The target is a transcriptional regulator of the PadR family from the Patescibacteria group, possibly a single domain of the full protein. Its binding site centres on a helix that mixes acidic and basic side chains around a leucine, with neighbouring strands and loops adding further charges.

Target sequence: MEPFERFKRLNTEGNLWIYILSLGKEEEICDKDIRRLIFEKFSFLPNVFLVKRVLYRLKRNEYIKIGKYKGERAYKTTEKGLRELEEMKRFCHKLLQKV

Starting antibody Fv: VH: EVQLQQSGPELVKPGASVKMSCKASGYNITNYIMHWVKQKPGQGLEWIGYIYPDDGRTKYNEKFKGKATLTSDKSSSTAYMELSSLTSEDSAVYYCARLAVEYYWGQGTLVTVSA VL: DIVMTQSPATLSVTPGDRVSLSCRASQSISDKLHWYRQKSHESPRLLIKYADTLESGIPSRFSGSGSGSDFTLSINSVEPEDVGVYYCQNDKDYPLTFGSGTKLEIK

Predicted structure:
Amino acid sequence: MEPFERFKRLNTEGNLWIYILSLGKEEEICDKDIRRLIFEKFSFLPNVFLVKRVLYRLKRNEYIKIGKYKGERAYKTTEKGLRELEEMKRFCHKLLQKV
Amino acid sequence: EVQLQQSGPELVKPGASVKMSCKASGYNITNYIMHWVKQKPGQGLEWIGYIYPDDGRTKYNEKFKGKATLTSDKSSSTAYMELSSLTSEDSAVYYCARLAVEYYWGQGTLVTVSA
Amino acid sequence: DIVMTQSPATLSVTPGDRVSLSCRASQSISDKLHWYRQKSHESPRLLIKYADTLESGIPSRFSGSGSGSDFTLSINSVEPEDVGVYYCQNDKDYPLTFGSGTKLEIK
Repeated sequence: MEPFERFKRLNTEGNLWIYILSLGKEEEICDKDIRRLIFEKFSFLPNVFLVKRVLYRLKRNEYIKIGKYKGERAYKTTEKGLRELEEMKRFCHKLLQKV
Repeated sequence: EVQLQQSGPELVKPGASVKMSCKASGYNITNYIMHWVKQKPGQGLEWIGYIYPDDGRTKYNEKFKGKATLTSDKSSSTAYMELSSLTSEDSAVYYCARLAVEYYWGQGTLVTVSA
Repeated sequence: DIVMTQSPATLSVTPGDRVSLSCRASQSISDKLHWYRQKSHESPRLLIKYADTLESGIPSRFSGSGSGSDFTLSINSVEPEDVGVYYCQNDKDYPLTFGSGTKLEIK
């Protein structure tokens, strides 16, 4: 596999938390819509079991909260989650300045 | 445009209580923790505690447990702080603040405790 | 509690001077350190977050450096509008704590 293709894989499905936190930062996101919204916004389709595992880890550590929205299971990104996204963006910006 | 608009100055007697407000506009207060900070005249900044308006969860600096009570009202986008059993040591400017991602401070509420 | 120690307490400078303000944490806080300026009769204003990241709308003459327990705020050419008290703030753990401040004055 070419180095850049490996980079894309590791930084899409491999860092799925980025995209889940990004989707939920302004509004509740129904669990059933996550994979479609990631595809529409970020142009990749994550594995359904990986989405479930990442949601569990994010909820457990309070980076998201889970509840209901219009009768459907949904999540929203917490302030703790928003701060994690900010740190990731700052790290990436510094890295890109050096390579 | 984000703003944190605090209630006006308070002149109060020792032993009384005071409740001040912090109205947020330009963002959804349920997305962020609201902090409260004390500044005595000519002195530095002291963190009182926070409230997470989404679920009402609070955390207090041990120095302010029993002194400060933080509440919020999601429907009016307003956070509140009540100070009880006021003494001269409570005379200060009190700020509300959002201290994450983009940072915003209210203009402060002056509390003067005088006999 | 993490104690934040600032020095000097007061710094008197001439416009155009390069100045450095020091902040030391009593334990490592990695890069979880923010800098504020408070002008007379105003609320604090964020200048630098995470030790070295300039806040939007803050002039580029301001910069921050450091990690762990020793941090520096630099102003490469002080302007008269920079007068005020500068605070560093721990954001690693609760309680959030602030330094006692450095007052910047123009001679």

Residues are numbered sequentially along each chain, not by an antibody convention. The heavy chain meets target E79, L82 and R83 on the helix and reaches E62, K65 and K76 beside it. The light chain faces target R83, E86, E87, R90 and K94. All structures here are computer models, and the effects on binding are predicted from them, not measured. Each mutant is made from, and compared with, the best design so far, called the template.

The first mutant combines I to K at heavy-chain position 33 with V to I at heavy-chain position 101, and it comes out ahead in the prediction. K33 keeps the backbone hydrogen bond and packing that isoleucine makes with target E79. In CDR-H3, the larger I101 touches target R83 as well as L82, although heavy-chain A100 loses R83 and light-chain D52 loses its salt bridge to R90. Extra nonpolar bulk or a positive charge near E79 may help, but their effects cannot be separated. Both replacements enter the template.

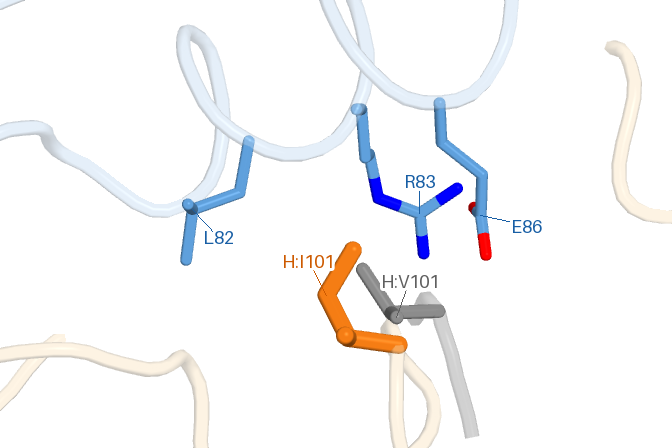
V to I at heavy-chain position 101, with the old side chain gray, the new one orange, and target L82, R83 and E86 blue. These views use one predicted model apiece and draw its polar contacts as dashes; the text follows the consensus of the predictions, so the two can differ.

R to E at heavy-chain position 57 leaves predicted binding about the same. The salt bridge to target E62 disappears, and the glutamate finds no lasting partner. New contacts elsewhere, including a salt bridge from heavy-chain D55 to target K65, may compensate. The template keeps R57.

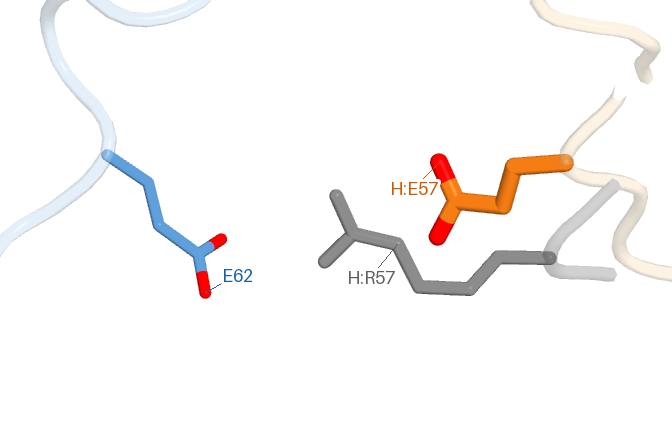
R to E at heavy-chain position 57, beside target E62.

Pairing N to S at heavy-chain position 28 with K to Q at light-chain position 32 gives a large predicted loss. Neither residue at position 28 makes steady contact with the target. Light-chain K32 forms a salt bridge with target E87, which the neutral glutamine only grazes, so the missing charge is the likelier cause.

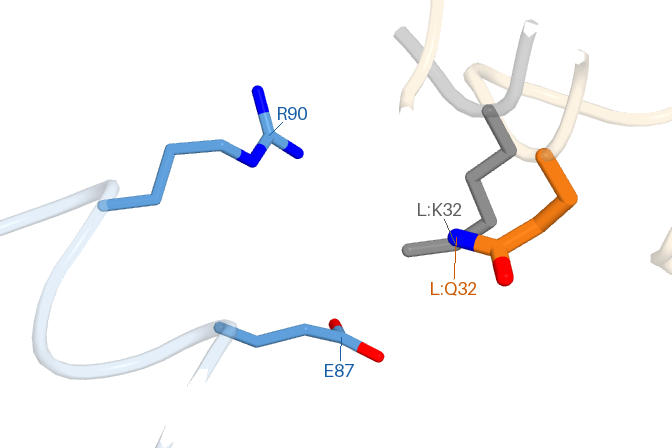
K to Q at light-chain position 32, with target E87 and R90.

L to Q at heavy-chain position 99 is predicted to impair binding. The backbone hydrogen bond to target R83 survives, but heavy-chain I101 no longer rests against that arginine. Leucine may therefore act indirectly, by supporting the shape of CDR-H3.

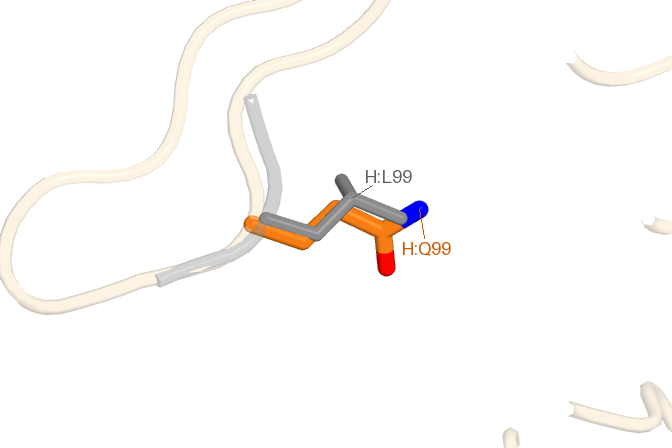
L to Q at heavy-chain position 99, with no target residue near enough to draw.

With Y to I at heavy-chain position 32 and I to T at heavy-chain position 101, the mutant comes out behind in the prediction. The tyrosine ring lies against target E79 and L82, which isoleucine scarcely reaches. T101 retains target L82 and R83 and adds E86. Elsewhere, the light chain gains polar contacts with target R90, while heavy-chain R57 loses E62. Lost aromatic packing is a plausible explanation, though the more polar threonine may share in it.

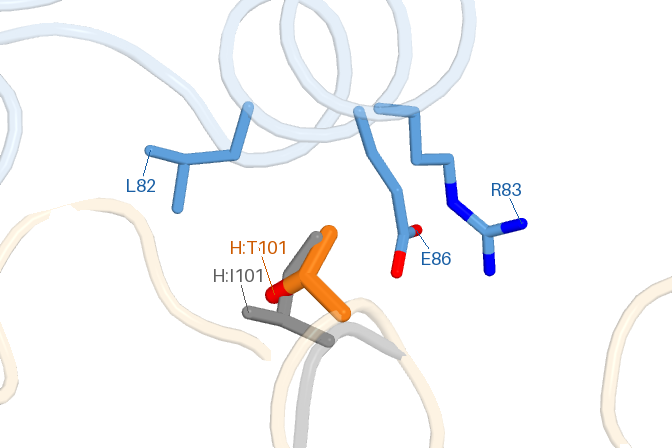
I to T at heavy-chain position 101, with target L82, R83 and E86.

K to F at heavy-chain position 33, together with D to K at light-chain position 52, is predicted to impair binding severely. F33 preserves the contacts with target E79, although heavy-chain Y32 loses its own packing there. The light-chain replacement removes a salt bridge to target K94 and puts a positive charge near a basic patch, which probably matters more.

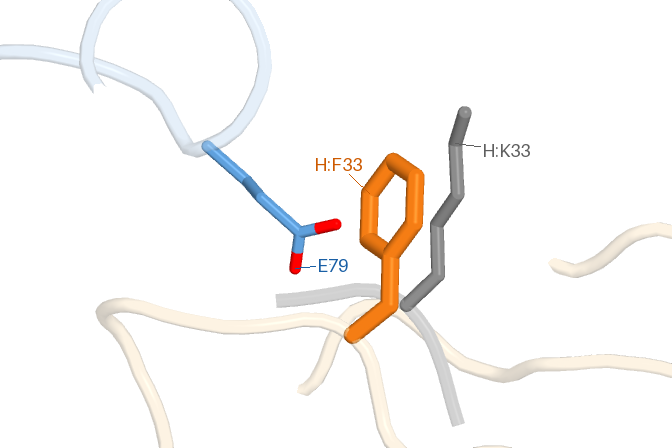
K to F at heavy-chain position 33, beside target E79.

A mutant carrying Y to K at heavy-chain position 32 and D to W at light-chain position 31 falls far behind in the prediction. In the template, Y32 covers target E79 and L82, while D31 forms salt bridges with target R90 and K94. The mutant cannot be placed reliably on the target, so its contacts are unknown and neither replacement can be singled out.

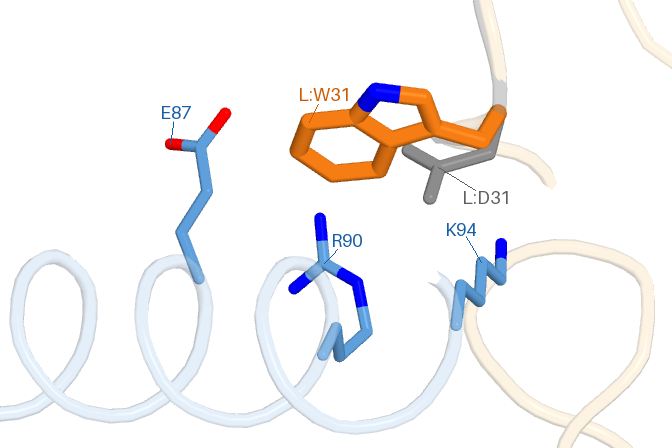
D to W at light-chain position 31, laid onto the template's pose near target E87, R90 and K94.

N to K at heavy-chain position 31 and Y to F at light-chain position 50 together bring a predicted loss. Position 31 trades a hydrogen bond with target K65 for one with the backbone of target K25, and heavy-chain D54 gains a salt bridge to K76. F50 still lies against target E86 and R90 but lacks the hydroxyl that bonds to E86. Either altered hydrogen bond could account for the result.

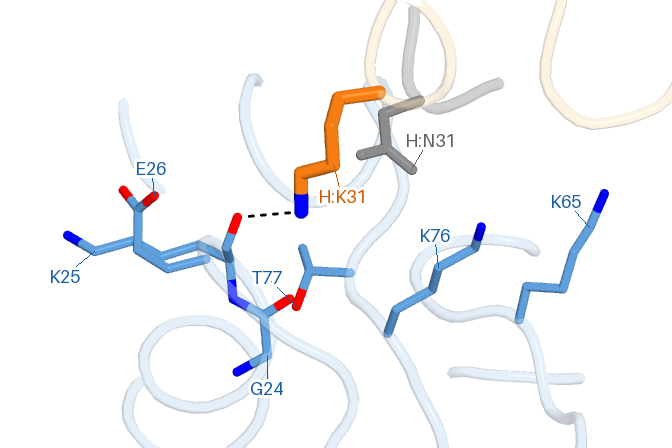
N to K at heavy-chain position 31, among target residues including K25, K65 and K76.

Replacing D with L at light-chain position 52 and D with F at light-chain position 91 is predicted to impair binding greatly. These aspartates pair with target K94 and R83, respectively, at opposite ends of the light chain's footprint. No dependable model of the new complex emerges, but nonpolar side chains cannot supply those salt bridges.

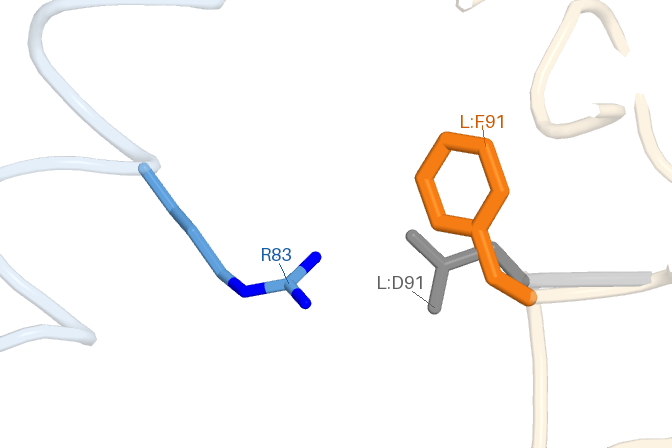
D to F at light-chain position 91, superimposed on the template's pose beside target R83.

K to E at heavy-chain position 33, combined with K to Y at light-chain position 32, comes out far behind in the prediction. The mutant's position on the target is uncertain. Judging from the template, E33 would bring a like charge toward target E79, and the tyrosine would give up the salt bridge to target E87. Both effects could contribute.

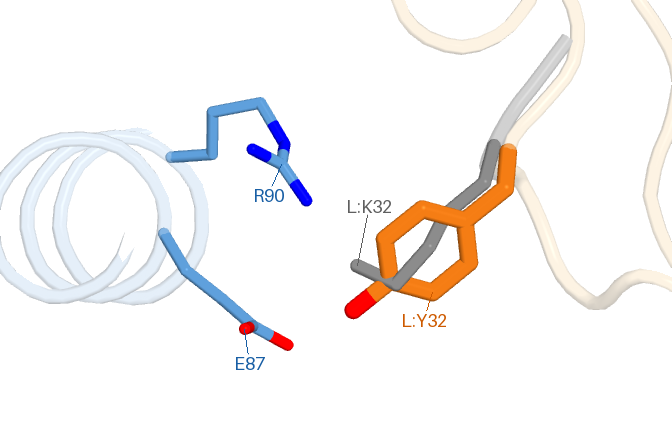
K to Y at light-chain position 32, overlaid on the template's pose with target E87 and R90.

D to Y at light-chain position 31 is predicted to improve binding. The aspartate's salt bridges to target R90 and K94 give way to a hydrogen bond with E87 and packing against E87 and R90. Nearby, light-chain Y50 adds packing with target E87 and a backbone hydrogen bond to R90, and light-chain D52 regains its salt bridge to R90. Tyrosine seems suited to this boundary between opposite charges, since its ring can lie along both side chains without repelling either. Y31 joins the template.

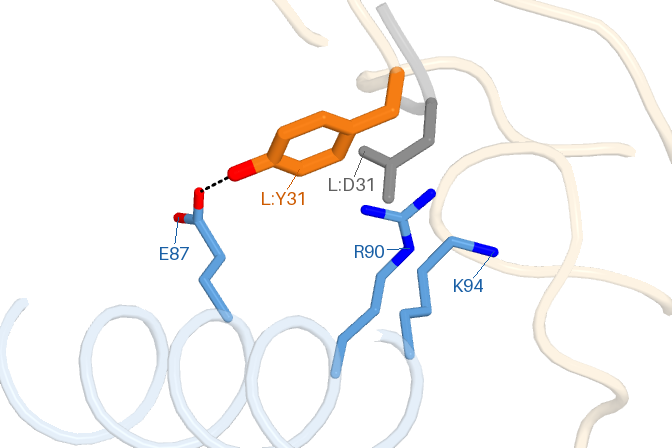
D to Y at light-chain position 31, with target E87, R90 and K94.

D to N at light-chain position 52 produces a large predicted loss. Salt bridges to target R90 and K94 are reduced to a hydrogen bond with R90, and new heavy-chain contacts with target K76 and E86 do not make up the difference. Because asparagine is nearly the same size and shape as aspartate, this isolated replacement points to the negative charge as the important property.

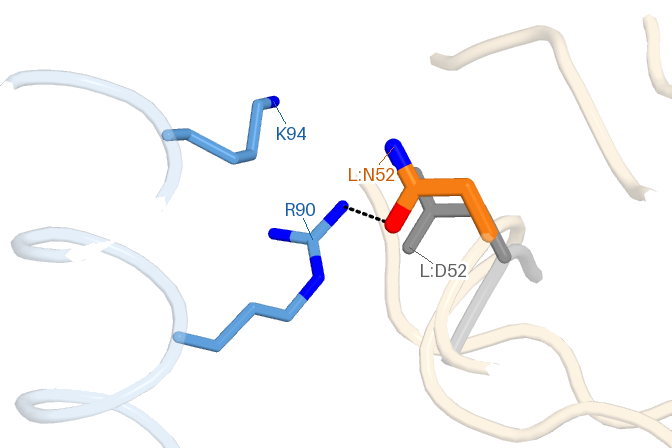
D to N at light-chain position 52, facing target R90 and K94.

When D to Y at heavy-chain position 54 accompanies I to H at heavy-chain position 101, the mutant comes out far behind in the prediction. Y54 exchanges a salt bridge with target K65 for packing against it and a hydrogen bond to the backbone of I66. H101 keeps target L82 and bonds to E26 but leaves R83, while light-chain Y50 loses its packing with target E87 and R90. The new peripheral bonds appear to be poor compensation for the lost charge pair and helix contacts.

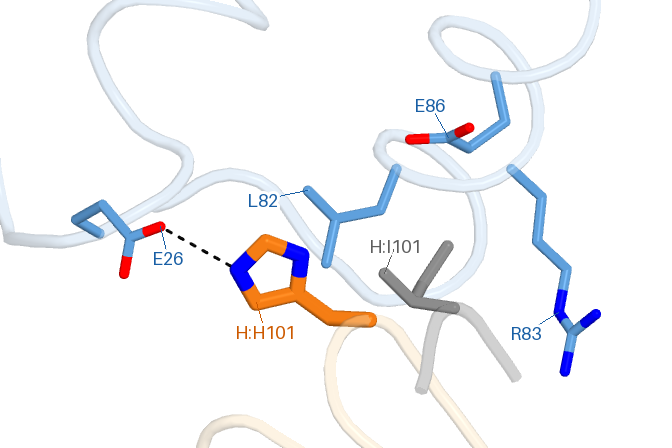
I to H at heavy-chain position 101, with target E26, L82, R83 and E86.

Y to S at light-chain position 50 is predicted to impair binding sharply. Tyrosine spans target E86, E87 and R90 and hydrogen-bonds to E86, whereas serine merely brushes R90. A hydroxyl appears to be of little use here without the ring that gives it reach and covers the helix.

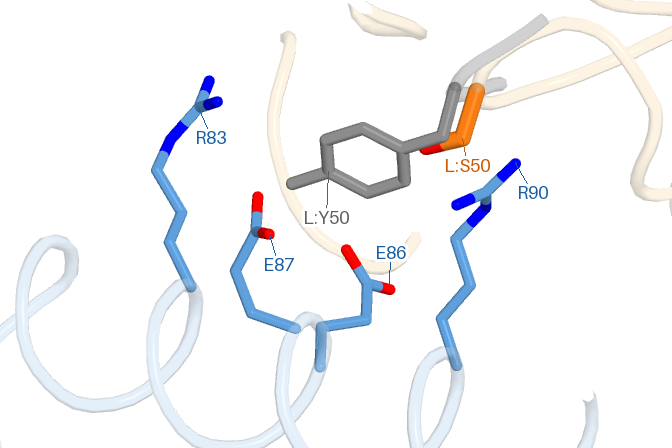
Y to S at light-chain position 50, with target R83, E86, E87 and R90.

For D to G at heavy-chain position 54 with Y to W at light-chain position 50, the result is a large predicted loss. Glycine gives up the salt bridge to target K65 and may loosen CDR-H2. Tryptophan reproduces most of the tyrosine's contacts, apart from the packing against target E86. That casts suspicion on the removal of D54, although a cost from the bulkier ring cannot be excluded.

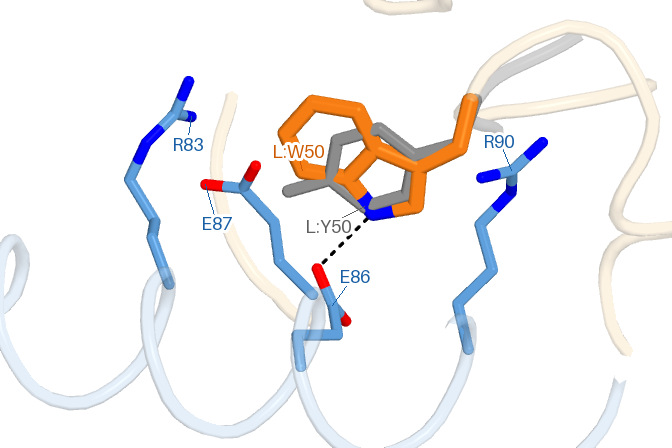
Y to W at light-chain position 50, beside target R83, E86, E87 and R90.

K to I at light-chain position 49 and Y to R at light-chain position 50 put the mutant far behind in the prediction. Both original residues engage target E86, the framework lysine through a salt bridge and the tyrosine through a hydrogen bond and packing. The modelled complex is too uncertain to show whether arginine takes over either role.

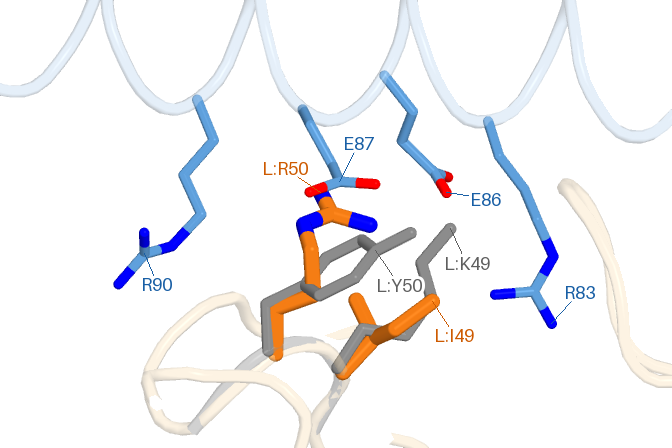
K to I at light-chain position 49 and Y to R at position 50, laid onto the template's pose with target R83, E86, E87 and R90.

K to V at light-chain position 32, alongside D to Y at light-chain position 52, is predicted to impair binding substantially. The replacements remove the charges that pair with target E87 and with R90 and K94. There is no trustworthy arrangement to inspect, but the outcome agrees with the earlier mutants at these positions.

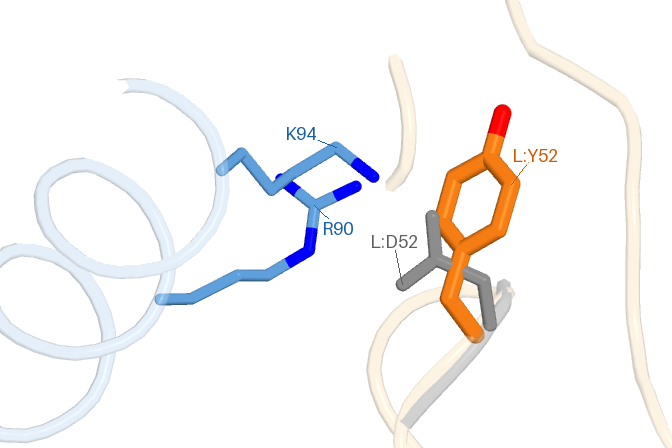
D to Y at light-chain position 52, superimposed on the template's pose near target R90 and K94.

Combining I to T at heavy-chain position 101 with K to R at light-chain position 32 leads to a large predicted loss. In the template, I101 sits against target L82 and R83, and K32 pairs with target E87. Threonine is smaller and more polar, while arginine keeps the charge but changes its geometry. With no reliable placement of the mutant, contacts cannot explain the size of the loss.

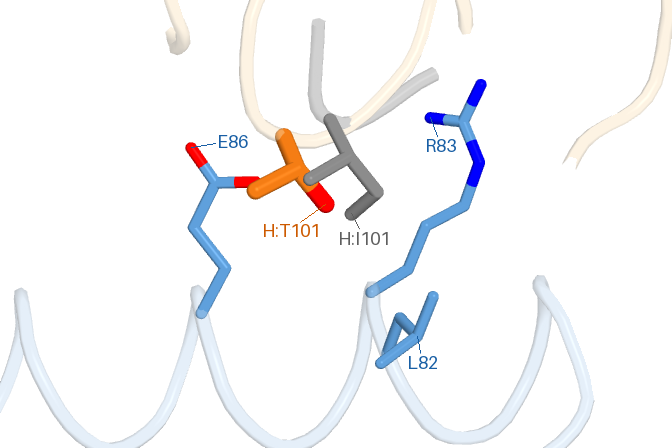
I to T at heavy-chain position 101, with target L82, R83 and E86.

The best design is the template carrying I to K at heavy-chain position 33, V to I at heavy-chain position 101 and D to Y at light-chain position 31. It comes out far ahead of the starting antibody in the prediction, and its interface is modelled with moderate confidence.

Final antibody Fv: VH: EVQLQQSGPELVKPGASVKMSCKASGYNITNYKMHWVKQKPGQGLEWIGYIYPDDGRTKYNEKFKGKATLTSDKSSSTAYMELSSLTSEDSAVYYCARLAIEYYWGQGTLVTVSA VL: DIVMTQSPATLSVTPGDRVSLSCRASQSISYKLHWYRQKSHESPRLLIKYADTLESGIPSRFSGSGSGSDFTLSINSVEPEDVGVYYCQNDKDYPLTFGSGTKLEIK

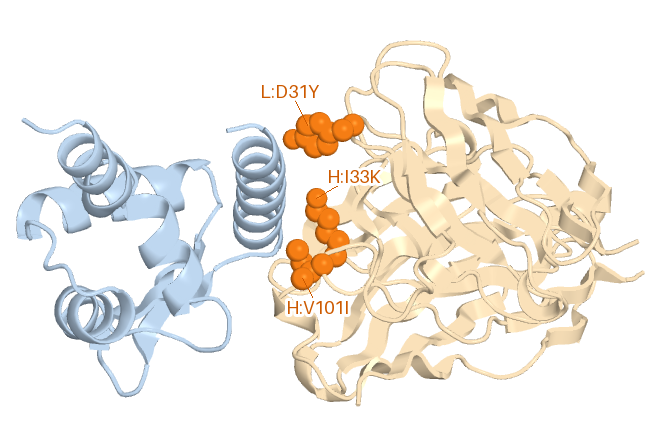
The whole final complex, with the target pale blue, the antibody pale orange, and the side chains that differ from the start as orange spheres.

Against this target, the predictions favor a light chain that answers the helix's charges with opposite ones and lays aromatic rings between them. The clearest evidence, from isolated replacements, supports an acidic side chain at light-chain position 52, facing target R90 and K94, and tyrosines at light-chain positions 31 and 50, which together cover E86, E87 and R90. Light-chain K32, K49 and D91 complete the pattern against target E87, E86 and R83, respectively, although their support comes only from paired replacements.

On the heavy chain, the predictions favor leucine at position 99 and, as a pair, lysine at 33 and isoleucine at 101, which meet target E79, L82 and R83. More tentatively, they favor keeping the ring of heavy-chain Y32 over target E79 and L82, and the charge of heavy-chain D54 beside target K65. The salt bridge from heavy-chain R57 to target E62 appears dispensable.

The changes to avoid, by these predictions, are neutralizing or reversing light-chain D52, replacing light-chain K32, shrinking light-chain Y50, and making the nonpolar residues of CDR-H3 polar. Light-chain position 31 shows the limit of charge pairing: where acidic and basic target residues lie side by side, a neutral ring that packs and hydrogen-bonds is predicted to serve better than an aspartate.